Side-chain substitutions in a minibinder against a HIT domain protein

A protein surface that mixes nonpolar side chains, charged groups and exposed backbone poses a chemical problem. A binder must fit closely enough to displace water, yet compensate any polar group that loses its water in the process. The site considered here, on a HIT domain-containing protein from Gammaproteobacteria, is such a surface, and the binder is a 63-residue minibinder. All structures and binding outcomes below come from computation, not from experiment.

Target sequence: MSVAGGFALDPRLAADSVAVADGPLSQLRLVDDTRFRWLVLVPRLPEAVEWIDLDGDHQRLLLAELNLAGRLLRAWGPVHKLNIGALGNVVRQLHVHVVAREEGDAAWPAPVWGVGKMQRYGAAEREALVARLRALLSTLSPE

Starting binder sequence: MREISEEEYEKMTFKERVDLMVDNSPAETGGKYDPAFVKAVKEYFMSEHRKRNGESNGNRRRR

Each trial makes one substitution in the running best, initially the starting binder, and is compared with it.

1. For this binder, A40K is predicted to hinder binding severely. Binder A40, in helix 3, rests against target L68, whereas the lysine variant cannot be placed reliably on the target. A long, charged side chain may be hard to accommodate beside that leucine in this design, but there are no dependable new contacts to confirm this. The starting binder remains the running best.

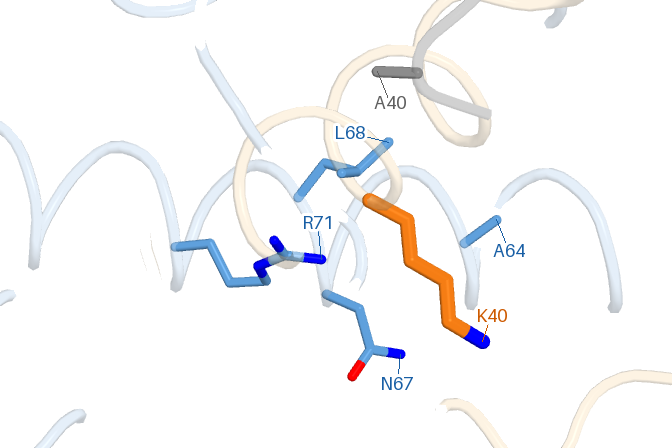
A40K is laid onto the earlier design's pose near target A64, N67, L68 and R71, with the old side chain gray, the new one orange and target residues blue. The close-ups each come from a single predicted structure, whose polar contacts are dashed; the text follows the consensus of the predictions, so the two can differ.

2. With F45W, the modelled complex seems far more loosely bound. Binder F45, in helix 3, lies against a helical patch formed by target R60, L61 and A64. Tryptophan is also aromatic, but the variant has no trustworthy binding arrangement, which suggests that its larger double ring does not fit this patch. F45 stays.

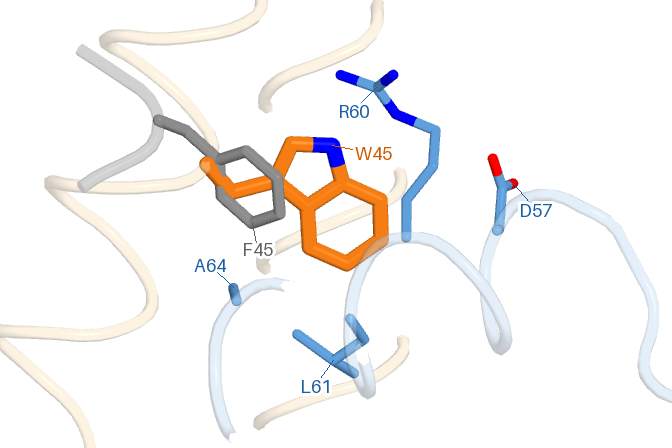
F45W is shown with target D57, R60, L61 and A64.

3. Against the target, the V38Y variant is predicted to perform far worse than the running best. Binder V38, in helix 3, makes a compact nonpolar contact with target P24. With tyrosine, the position of the binder becomes uncertain, perhaps because the large ring crowds the target loop that carries this proline. The substitution is dropped.

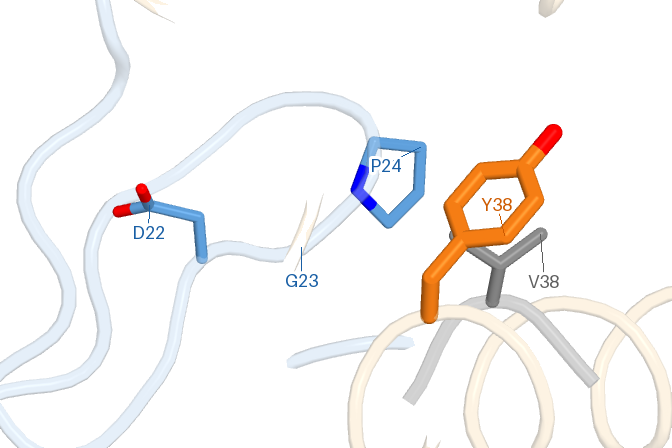
V38Y is shown with target D22, G23 and P24.

4. The G30I variant of the binder roughly keeps its predicted affinity. Position 30 lies in a binder loop, where neither glycine nor isoleucine makes lasting contact with the target. Added nonpolar surface presumably earns little when it has nothing to bury itself against. The running best retains G30.

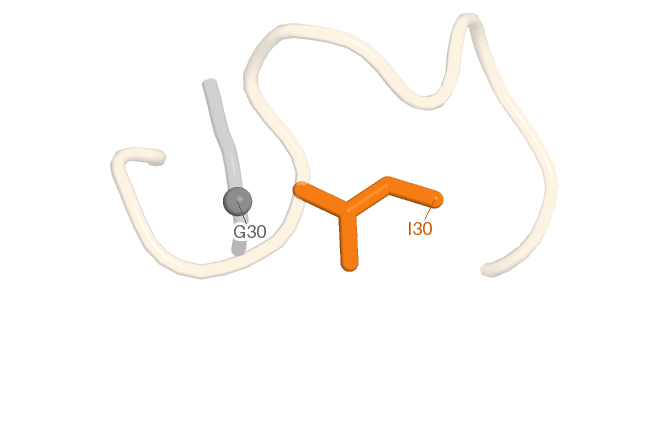
G30I is shown with no target residue close enough to be drawn.

5. Once M21N is introduced, the design is expected to become a much weaker binder. Binder M21, in helix 2, lies against target D57 and L61, while the asparagine variant yields no dependable model of the complex. Asparagine is shorter and much more polar, so it is probably a poor partner for the leucine. M21 stays.

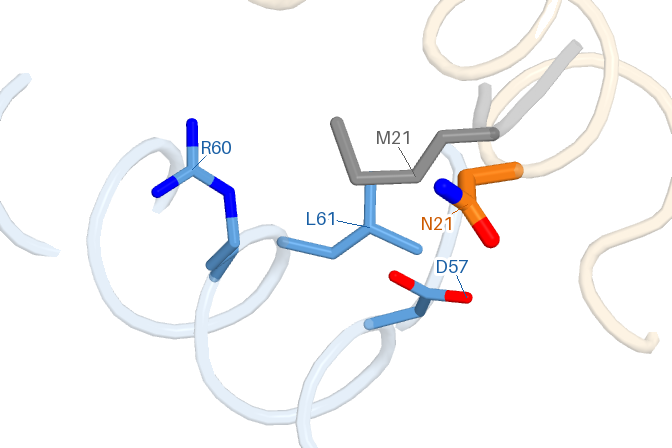
M21N is shown with target D57, R60 and L61.

6. Taken on its own, A40R appears to disfavor binding strongly in the prediction. As with lysine, the contact between binder A40 and target L68 gives way to an uncertain placement of the whole binder. The two results suggest that the starting sequence copes poorly with a long, positive side chain here. Arginine is not adopted.

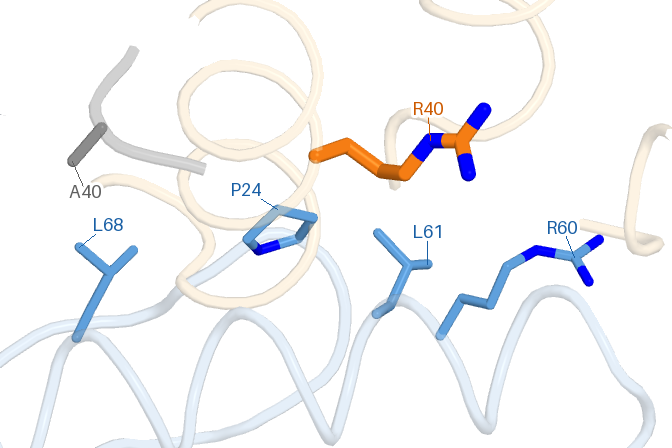
A40R is laid onto the earlier design's pose, with target P24, R60, L61 and L68 drawn.

7. For this binder, M1K helps predicted binding. The residue sits in the loop at the binder's N terminus, and neither methionine nor lysine holds a steady contact with the target. The contacts therefore do not explain the gain. M1K is carried forward in the new running best.

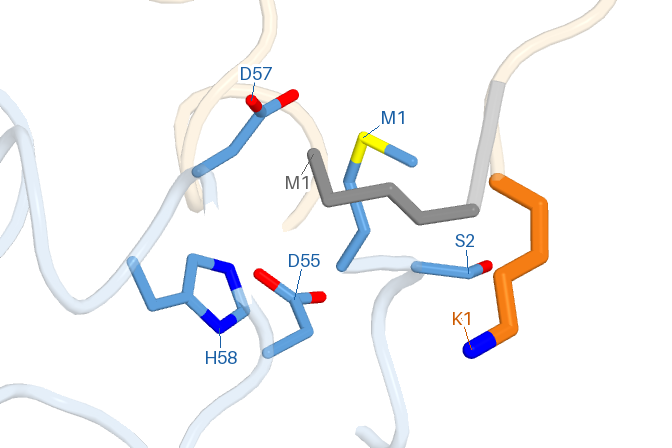
Binder M1K is shown with target M1, S2, D55, D57 and H58.

8. With Y33A, the modelled complex seems more tightly bound. In the running best, binder loop residue Y33 touches target G23, P24 and R44 and hydrogen bonds to the P24 backbone. Alanine keeps only the G23 contact, but hydrogen bonds appear from binder T29 to target R44 and from binder D34 to the backbone of target D22. Binder P26 also trades target L25 for P24, which binder V38 no longer touches. Removing the ring may let its neighbors settle into better positions. Y33A joins M1K in the running best.

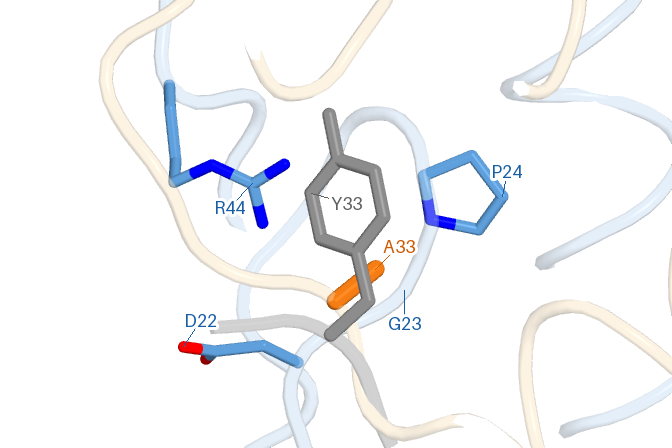
Y33A is shown with target D22, G23, P24 and R44.

9. Against the target, the F45T variant is computed to perform far worse than the running best. Where binder F45 covers target R60, L61 and A64, threonine only grazes A64. Binder V38 regains target P24, but binder P26 loses it, and binder T29 lets go of target R44. Together with F45W, this suggests that the patch needs a nonpolar group of about phenylalanine's size. F45 stays.

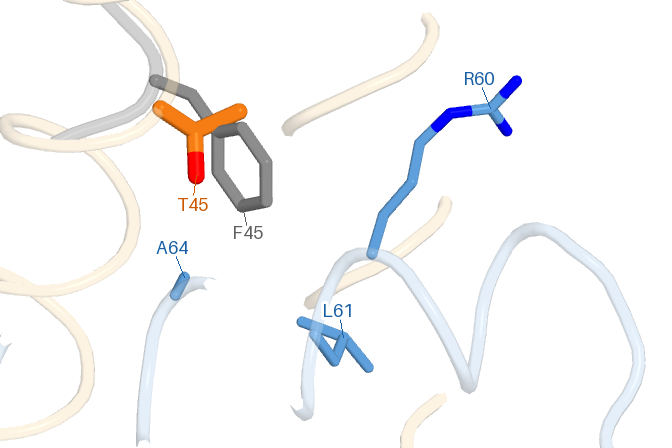
F45T is shown with target R60, L61 and A64.

10. The K39T variant keeps about the same computed affinity. Although binder K39 belongs to helix 3, which supplies much of the interface, neither it nor threonine engages the target consistently. That probably explains why removing the charge matters so little. The running best retains K39.

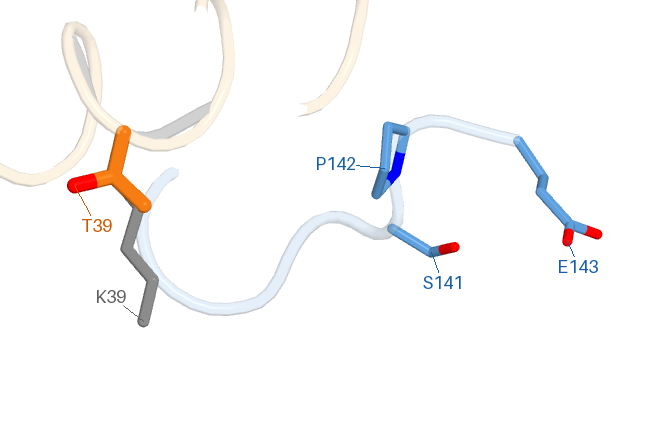
K39T is shown with target S141, P142 and E143.

11. Once K32N is introduced, predicted binding becomes neither clearly tighter nor weaker. Lysine and asparagine both just brush target D22 from this binder loop. Binder A33 loses its contact with target G23, and binder D34 loses a hydrogen bond to the backbone of target D22, without evident cost. Not every change in contacts changes the outcome. K32 stays.

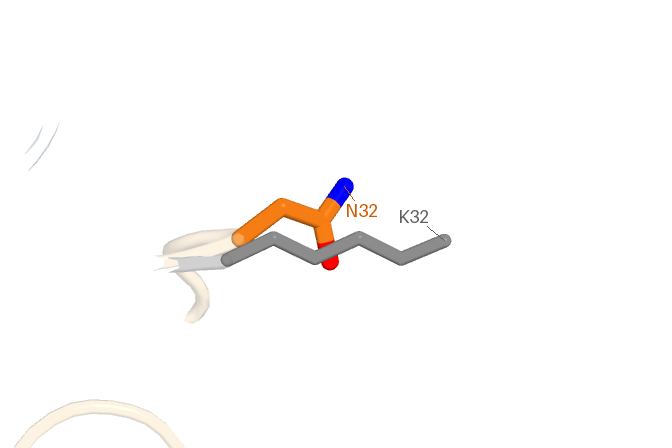
K32N is shown with no target residue near enough to be drawn.

12. Taken on its own, M21L appears to be binding-neutral in the model. Leucine lies against target D57 and L61 just as binder M21 does. Set beside M21N, this suggests that nonpolar bulk matters more here than methionine's sulfur or exact shape. With no gain, the running best keeps M21.

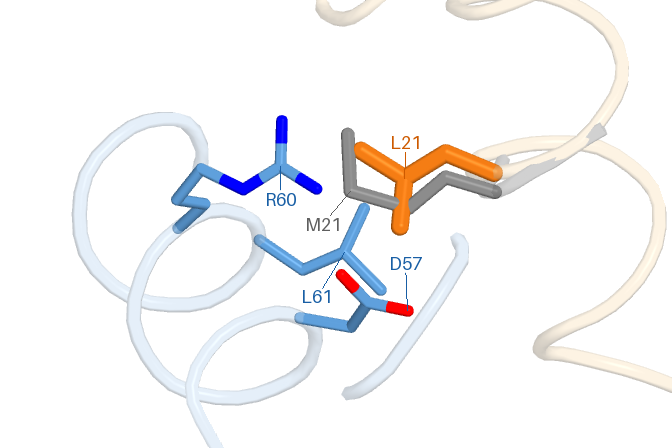
M21L is shown with target D57, R60 and L61.

13. For this binder, M21A is predicted to hinder binding. Alanine loses methionine's contact with target D57 and scarcely reaches target L61. The series at binder position 21 now has a plausible reading: leucine fills the space, alanine leaves it partly empty, and asparagine adds poorly suited polarity, although it is tested in an earlier sequence. M21 stays.

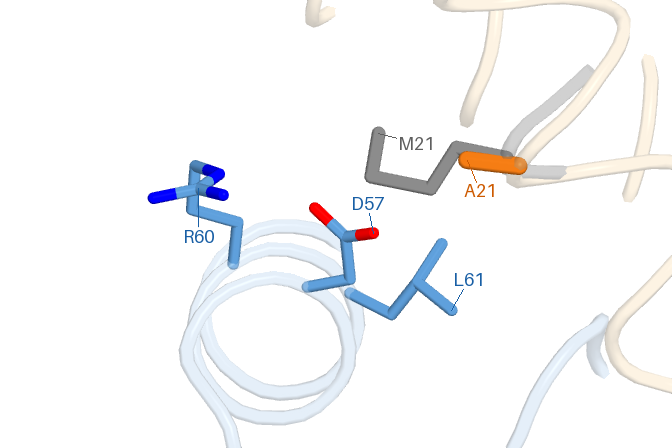
M21A is shown with target D57, R60 and L61.

14. With A40K, the modelled complex now seems more tightly bound. Lysine preserves alanine's contact with target L68, extends to target S138, T139 and L140, and hydrogen bonds to the L140 backbone. This suits a side chain whose hydrocarbon stem can cover leucine while its amino group reaches a carbonyl. Elsewhere, binder E28 gains a hydrogen bond to target H58, and binder D34 settles against target D22. The same substitution fares very badly in trial 1, and only M1K and Y33A distinguish the two backgrounds. One or both apparently allow lysine to be accommodated, but the trials do not separate their roles. A40K is carried forward.

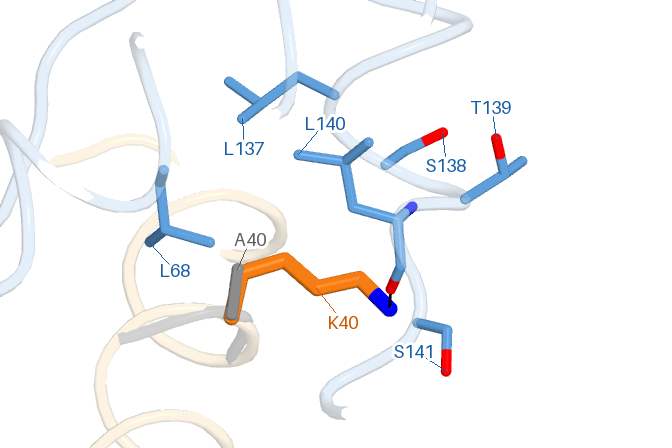
A40K is shown with target L68, L137, S138, T139, L140 and S141.

15. Against the target, the D34A variant is predicted to perform far worse than the running best. Binder loop residue D34 contacts target A21 and D22, hydrogen bonds with the D22 backbone and forms a salt bridge with target R134. Alanine leaves only a faint contact with D22. The contacts of binder P26, E28 and T29 with target P24, H58 and L45, respectively, also disappear. The aspartate seems to anchor this region, outweighing any repulsion from the nearby negative charge of target D22. D34 stays.

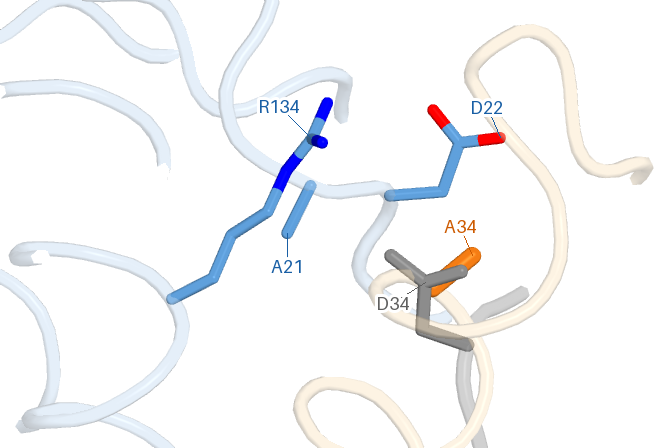
D34A is shown with target A21, D22 and R134.

16. The P26I variant of the binder gains predicted affinity. Proline and isoleucine both meet target P24 from helix 2, so the contact changes lie elsewhere. Binder T29 gains a backbone hydrogen bond to target R44, and binder V38 returns to target P24, while binder S25, A33 and D34 lose close packing with target P24, G23 and D22, respectively. Replacing proline restores a backbone NH and removes a ring constraint, which may let the helix sit more favorably. P26I is carried forward.

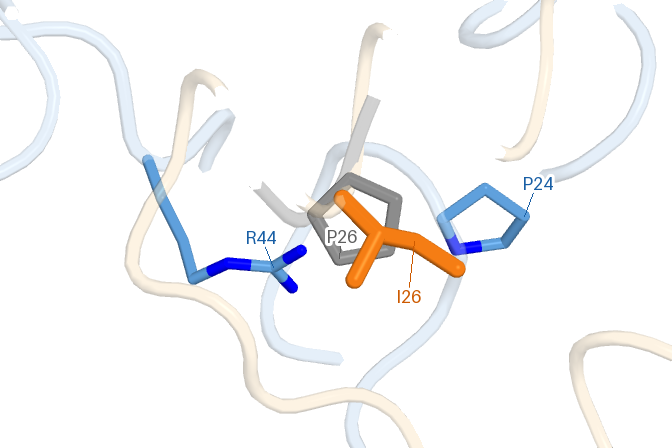
P26I is shown with target P24 and R44.

The best design overall combines M1K, P26I, Y33A and A40K. It ranks far above the starting binder in predicted binding, and its interface is modelled with confidence.

Final binder sequence: KREISEEEYEKMTFKERVDLMVDNSIAETGGKADPAFVKKVKEYFMSEHRKRNGESNGNRRRR

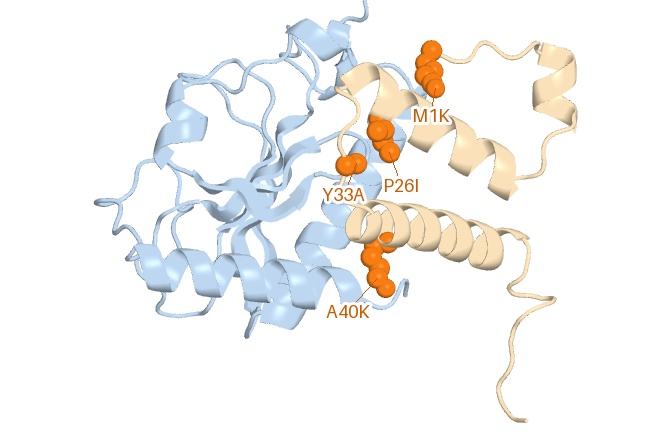
The whole final complex is shown with the target pale blue, the binder pale orange and the side chains that differ from the start as orange spheres.

Against this target, the predictions favor well-sized nonpolar side chains supported by a few polar anchors. Around target L61, they favor methionine or leucine at binder position 21 and phenylalanine at 45. Beside target P24, they prefer isoleucine to proline at binder position 26 and valine to tyrosine at 38, with a small alanine nearby at 33. Binder F37, V41 and Y44 also carry the modelled interface, against target residues including L28, A64 and L68, though no trial tests them.

The favored polar anchors are aspartate at binder position 34, facing target R134 and the D22 backbone, and lysine at binder position 40, reaching the backbone of target S138 and L140. That lysine is favored in the design that already has K1 and A33, but not in the starting one. Binder K1 is itself preferred for no evident structural reason, while the substitutions tried at 30, 32 and 39 make little difference. The predictions argue against a short or polar side chain at binder position 21, a bulky ring at 33 or 38, loss of the carboxylate at 34, and either enlarging or stripping away the ring at 45.